Editing a minibinder against Cmr5

The target is the CRISPR type III-B/RAMP module-associated protein Cmr5, from Cyanobacteriota.

Target sequence: MKLDSRKFSKEAYAALTAIEQELDNKYHKKASSLVQGLTAYISTWGLHRLSGDAKKFLNGKAEDTKYKGRVYKKFLYSLKSFSGHNFNVDDEGSLINMPLKEYTALNRLAIELAREWSFWASAVLGEPEE

Starting binder sequence: SAEEAERRANELIEKYVREGLLTPEEAEGIRRNAQEALEMGINMEQVYRGSLEFVKQIAEERAAERQ

Predicted structure:
Amino acid sequence: MKLDSRKFSKEAYAALTAIEQELDNKYHKKASSLVQGLTAYISTWGLHRLSGDAKKFLNGKAEDTKYKGRVYKKFLYSLKSFSGHNFNVDDEGSLINMPLKEYTALNRLAIELAREWSFWASAVLGEPEE
Amino acid sequence: SAEEAERRANELIEKYVREGLLTPEEAEGIRRNAQEALEMGINMEQVYRGSLEFVKQIAEERAAERQ
């Protein structure tokens, strides 16, 4: 199915705006950095690793890294909503055990969504710090 | 610029491999994925900026774990 590119933009912009509103201002540029790395992350390590990392950071003791879990989890919920796929955001097992054909298609869609998130990240969250 | 983004990404990858924060295998994978994106026609600056931000995250997390 051919998707309207504006539907990707609408989803990405809405999700990034929610992140901007939910995160303390001091994390906005850090979140922008995290988002702009998502395409490379998913291409290299896969969507299932992102689910595990989201849980790790949200459950970790280091308060200054919890924003990473919140960003990753927001991306996974955005992907779930956008794709209509019924994987469990909080259970990386649902991705690990997914039939290969479904996982491959979902992972490719995730990369496209992450690319759109990366495009809008600086405008919504600011330029990453050097 | 695209050339600046490429240079910065490559410099950081090489630095982090020397420092032990990134394995040679990981560096090769990141470069391969960047090349594939370029072959698909993805904007060159966006590709290298993405690689750069990803390796910064890896290095930050692993450096923190060494303490």
């Amino acid at each position: 199915m051919k998707l309207d590119s504006r539907k990707f933009s609408k989803e990405a912009y809405a999700a990034l705006t929610a992140i901007e509103q939910e995160l303390d201002n001091k994390y906005h540029k850090k979140a922008s950095s995290l988002v702009q790395g998502l395409t490379a992350y998913i291409s290299t390590w896969g969507l299932h690793r992102l689910s595990g990392d989201a849980k790790k950071f949200l459950n970790g003791k280091a308060e200054d890294t919890k924003y990473k879990g919140r960003v990753y989890k927001k991306f996974l919920y955005s992907l779930k909503s956008f794709s209509g796929h019924n994987f469990n955001v909080d259970d990386e097992g649902s991705l690990i055990n997914m039939p290969l054909k479904e996982y491959t298609a979902l992972n490719r869609l995730a990369i496209e969504l992450a690319r759109e998130w990366s495009f809008w990240a600086s405008a919504v969250l600011g330029e990453p710090e050097e | 610029s695209a050339e600046e983004a490429e240079r910065r990404a490559n410099e950081l990858i090489e630095k982090y491999v020397r420092e032990g924060l990134l394995t040679p295998e990981e560096a090769e994978g990141i470069r391969r994925n960047a090349q594939e994106a370029l072959e698909m026609g993805i904007n060159m600056e966006q590709v290298y900026r993405g690689s750069l931000e990803f390796v910064k995250q890896i290095a930050e997390e692993r450096a923190a774990e060494r303490q």

Every structure and outcome here is an unverified prediction from a structural model, computed rather than measured.

What does F54->Q + Q57->V do, when binder F54 rests against target A40, Y41, T44 and W45, and binder Q57 touches target L34 and hydrogen-bonds to S33 and K68? The variant is far inferior to the starting binder by the score, and the model cannot place it reliably. Losing an aromatic ring, the hydrogen bonds or both may be responsible.

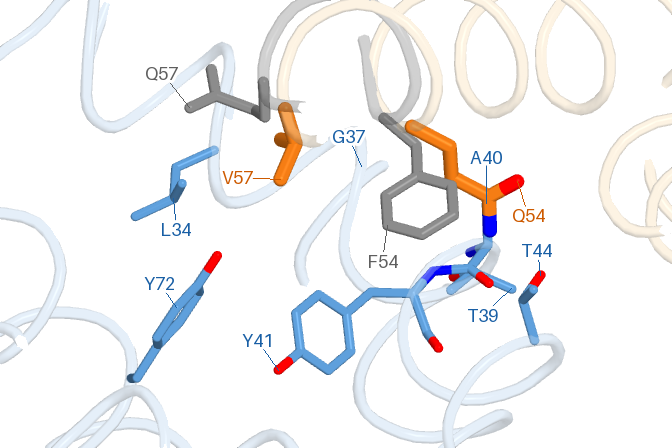
F54->Q + Q57->V overlaid on the earlier pose near target L34, Y41 and T44, with old side chains gray, new ones orange and target residues blue. Dashes in these pictures mark polar contacts in a single prediction; the text counts only contacts that most of the models share.

How does N33->E + I42->W fare, where binder N33 hydrogen-bonds to target T44 and the S43 backbone, and binder loop residue I42 touches target R115? It outperforms the start in silico and becomes the working design. Binder E33 lies against target A40 and S43, hydrogen-bonding to the latter, while W42 spans target T39, I111 and R115. The broad ring plausibly buries more surface, though either edit could supply the gain.

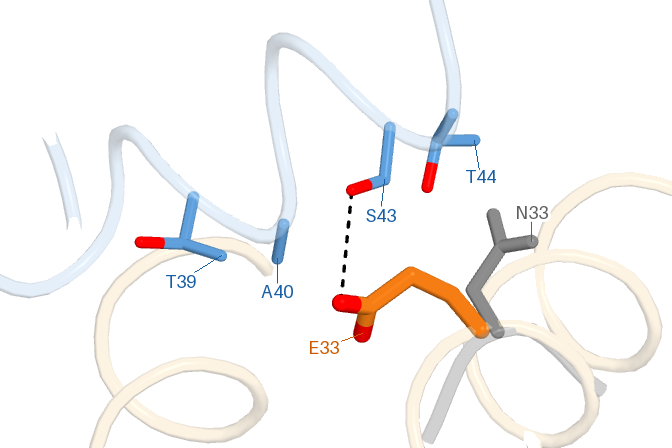
N33->E beside target A40, S43 and T44.

What about E36->I + W42->I, which changes a binder helix 2 residue with no lasting contact and removes the ring from target T39, I111 and R115? This pair underperforms the working design in silico. I42 reaches only target R115, and binder E33 loses its hydrogen bond. This suggests the tryptophan is useful, although the second edit clouds the comparison.

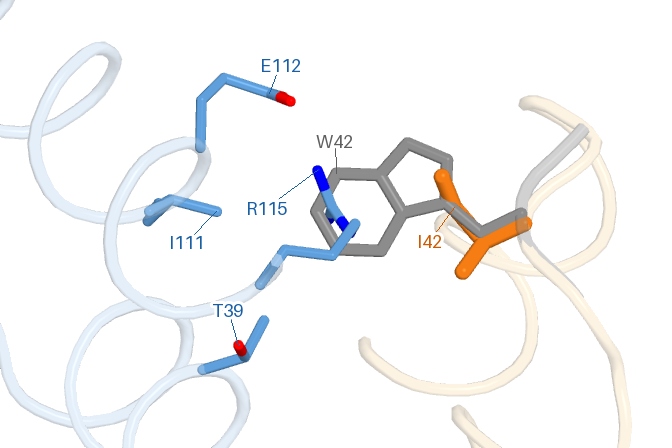
W42->I beside target T39, I111 and R115.

What follows from G50->V + K56->R in binder helix 3, where G50 grazes target Q36, G37 and A40, and K56 hydrogen-bonds to the backbone of target E129? By the score the result is far inferior, with no dependable placement. Glycine may permit a close approach that valine obstructs, but the arginine could also contribute.

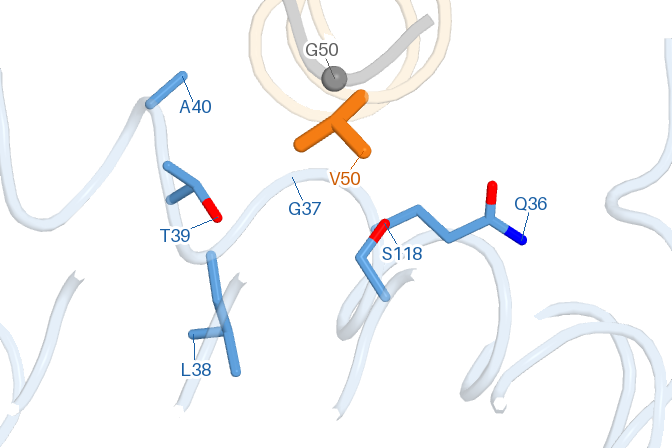
G50->V overlaid on the earlier pose near target Q36, G37 and A40.

Does E26->I + R62->V matter, given that both binder residues only brush target W45? The variant underperforms in silico. Neither new side chain holds a contact with the target, and such marginal changes do not readily explain the decline.

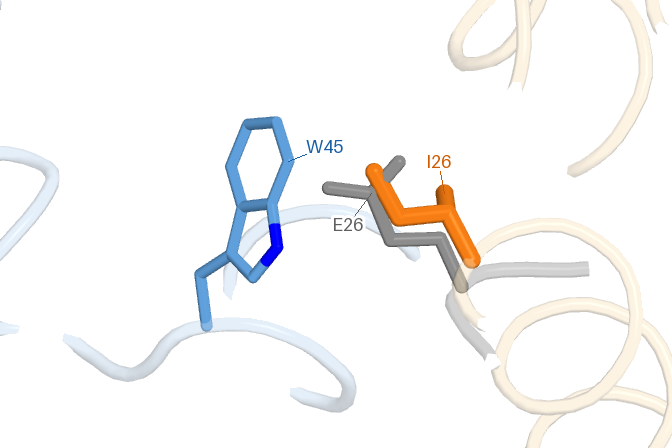
E26->I beside target W45.

What happens with W42->G + E53->Q, when binder W42 covers target T39, I111 and R115, and binder E53 hydrogen-bonds to target S33 while touching Q36 and P128? The pair is inferior by the score. G42 has no stable contact, and Q53 keeps target S33 and Q36 but loses P128. Binder E33 trades its hydrogen bond for contact with target T44. Reduced packing at either edited site is a plausible cause.

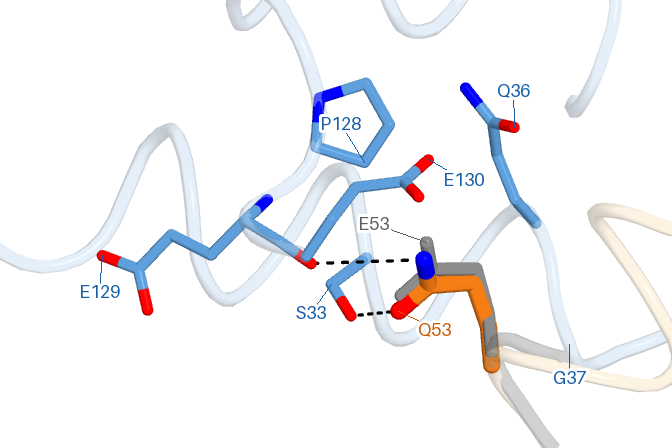
E53->Q beside target S33, Q36 and P128.

How does the design respond to R8->Y + F54->Y, replacing binder helix 1's salt bridge to target E130 and the ring against target A40, Y41, T44 and W45? It underperforms heavily in silico, and its position on the target becomes uncertain. The extra hydroxyl at 54 may fit poorly, or the lost charge pair may matter.

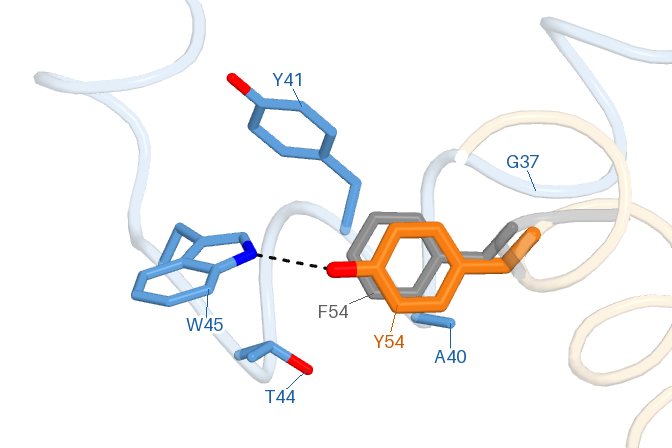
F54->Y beside target A40, Y41, T44 and W45.

Where does W42->I + E53->L lead, with aliphatic side chains replacing the binder's ring on target T39, I111 and R115 and its glutamate on target S33, Q36 and P128? It is far inferior by the score. I42 retains only target R115. L53 keeps the same neighbors but cannot hydrogen-bond through its side chain, and binder K56 loses its bond to target E129. These polar losses probably compound the reduced loop packing.

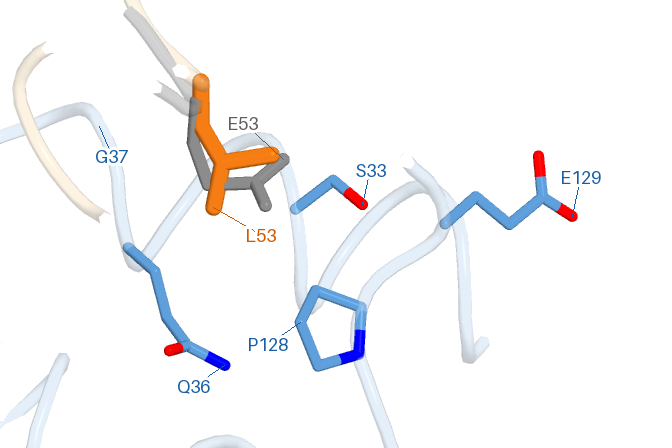
E53->L beside target S33, Q36 and P128.

What comes of E26->L + R62->A, at the two binder positions that skim target W45? The variant is about level by the score, so the working design stays. L26 now settles against target W45, A62 makes no lasting contact, and binder R8 loses its salt bridge to target E130. The gain and losses may cancel.

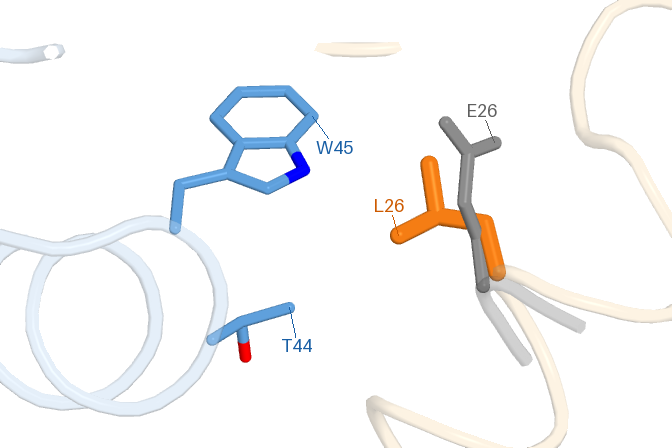
E26->L beside target T44 and W45.

And E26->H + E53->Q, changing the binder glutamate that grazes target W45 and the one that meets target S33, Q36 and P128? In silico it underperforms by a wide margin. H26 lies against target W45, but Q53 again lacks target P128 and binder E33 loses its hydrogen bond. The contacts do not explain why this drop exceeds that of the earlier round containing Q53.

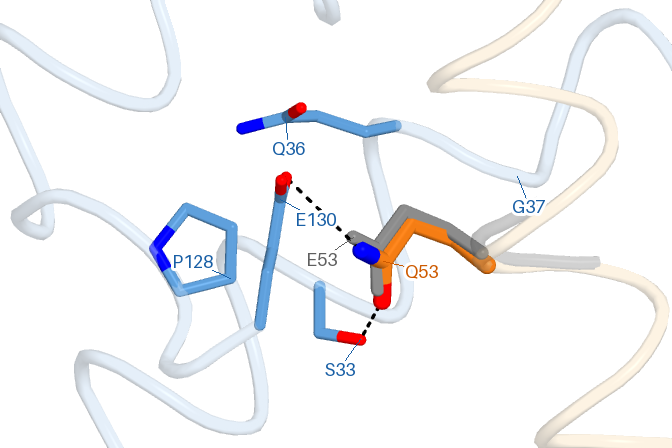
E53->Q beside target S33, Q36 and P128.

What is the effect of E26->Q + E65->F, where binder E26 lightly touches target W45 and binder E65 forms a salt bridge with target K56? The result is inferior by the score. Q26 still just grazes its neighbor, F65 finds no steady partner, and binder R8 loses its bridge to target E130. Two missing charge pairs offer a likely explanation.

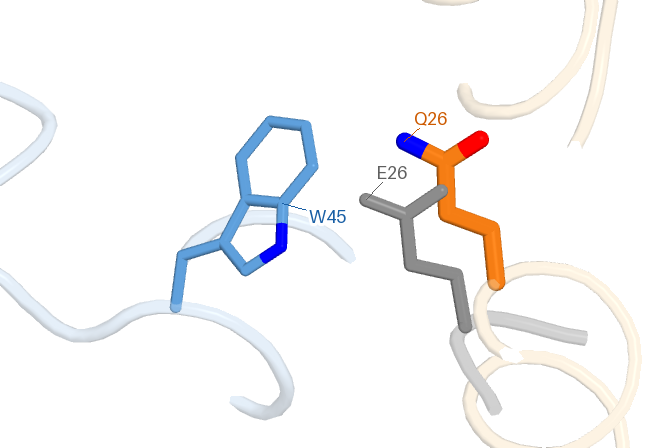
E26->Q beside target W45.

How does E53->L + E65->Q compare, removing the binder's charges beside target S33, Q36 and P128 and opposite target K56? It underperforms greatly in silico. L53 touches target S33, P128 and E130 without a hydrogen bond, and Q65 holds no contact. Binder K56 shifts its bond from the backbone of target E129 to that of E130, which apparently cannot make up for the lost polar interactions.

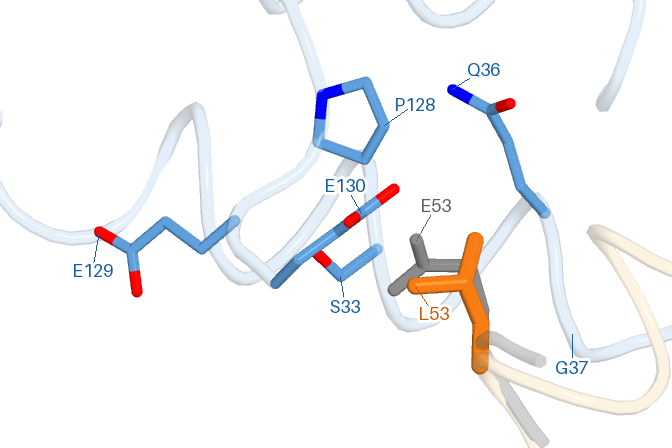
E53->L beside target S33, P128 and E130.

What if G50->S + F54->A enlarges the binder glycine next to target Q36, G37 and A40, and trims away the ring on target A40, Y41, T44 and W45? The variant is far inferior by the score, and no trustworthy complex emerges. Crowding at one site, a cavity at the other, or both could account for it.

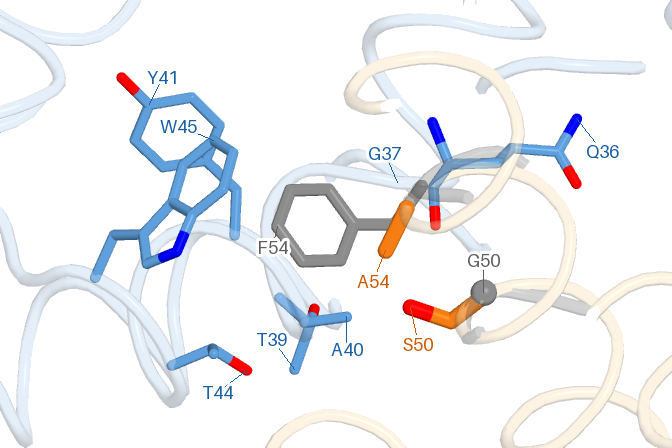
G50->S + F54->A overlaid on the earlier pose near target G37, A40, Y41 and W45.

What does E53->S + F54->I bring, altering adjacent binder residues that cover target S33, Q36 and P128 and the patch around target Y41? It underperforms sharply in silico, leaving the binding arrangement unresolved. Serine has less reach than glutamate, and branched isoleucine, though hydrophobic, may substitute poorly for a flat ring.

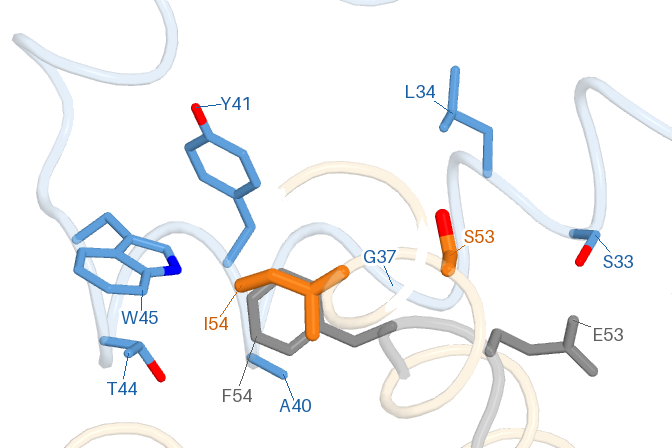
E53->S + F54->I beside target S33, A40, Y41 and W45.

How about F54->E + Q57->F, where binder F54 sits on that same patch and binder Q57 touches target L34 and hydrogen-bonds to S33? By the score this is far inferior, and the binder cannot be placed with confidence. Burying a carboxylate against a largely nonpolar surface is probably costly, though the round does not separate the edits.

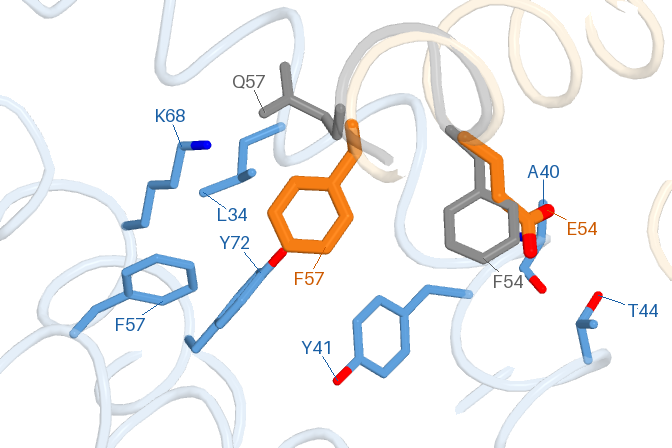
F54->E + Q57->F overlaid on the earlier pose near target L34, A40, Y41 and F57.

What results from G50->H + K56->R, at the binder glycine bordering target Q36, G37 and A40 and the lysine bonded to the target's E129 backbone? The pair underperforms severely in silico, without a reliable placement. Histidine may be too bulky here, but like valine it arrives with the arginine edit, so the cause remains uncertain.

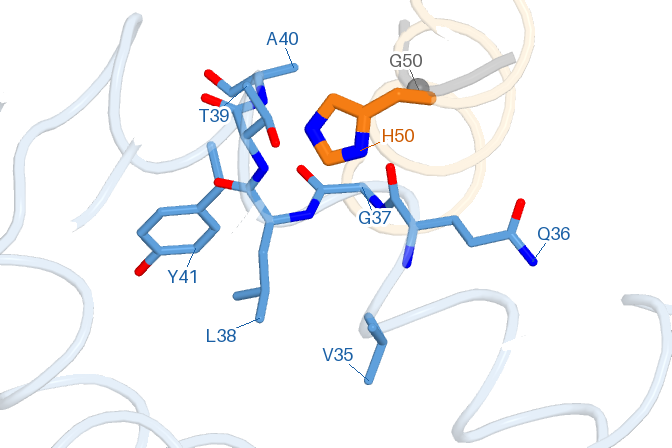
G50->H overlaid on the earlier pose near target Q36, G37 and A40.

What changes with E33->Q + Q57->F, when binder E33 touches target A40 and hydrogen-bonds to S43, and binder Q57 touches target L34 and hydrogen-bonds to S33? The variant is superior by the score and becomes the working design. Q33 keeps both neighbors without the hydrogen bond, while binder F57 nestles against target L34, Y41 and F57. Aromatic packing plausibly outweighs the two lost bonds, although neither edit is tested alone. This also points to E54 as the likelier problem when Q57->F appeared earlier.

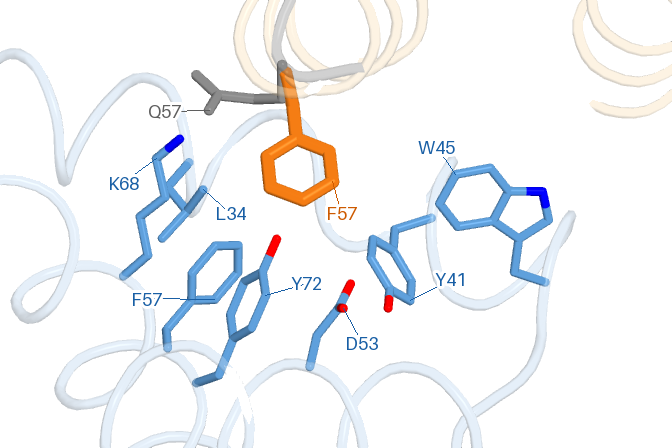
Q57->F beside target L34, Y41 and F57.

How does Q46->S + F54->H turn out, given that binder Q46 hydrogen-bonds to the backbone of target R115 and binder F54 contacts target A40, Y41, T44 and W45? It is far inferior to the new working design by the score, and the model settles on no dependable complex. Serine may be too short for the bond, and histidine too polar for the patch.

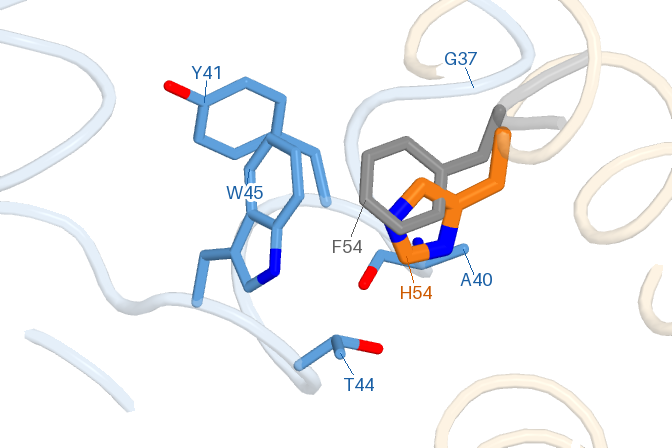
F54->H overlaid on the earlier pose near target A40, Y41, T44 and W45.

The best design overall carries N33->Q + I42->W + Q57->F. It outperforms the start in silico, and its interface is predicted with confidence.

Final sequence: SAEEAERRANELIEKYVREGLLTPEEAEGIRRQAQEALEMGWNMEQVYRGSLEFVKFIAEERAAERQ

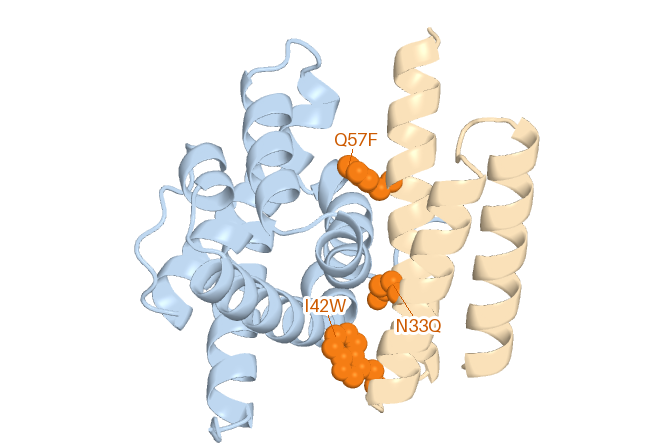
The final complex, with the target pale blue, the binder pale orange and side chains that differ from the start as orange spheres.

The predictions favor a binder whose helix 3 presents a hydrophobic core: F54 on target A40, Y41, T44 and W45, F57 on target L34, Y41 and F57, and I58 on target W45. They also favor a large ring at binder position 42, across target T39, I111 and R115, and glutamine or glutamate at 33, against target A40 and S43.

Polar contacts surround this core in the model. Binder E53 hydrogen-bonds to target S33, while binder Q46 and K56 reach the target backbone at R115 and E129. Salt bridges join binder R49 to target E127, and binder E60 and E61 to target K68, though no round edits these residues.

Since all edits come in pairs, the cautions are inferences. The predictions argue against replacing binder F54, even with tyrosine or histidine, against enlarging G50, and against removing the glutamates at 53 and 65. Extra packing at binder position 26 shows no net benefit. They favor adding aromatic surface at 42 and 57 while keeping G50, E53 and F54 intact.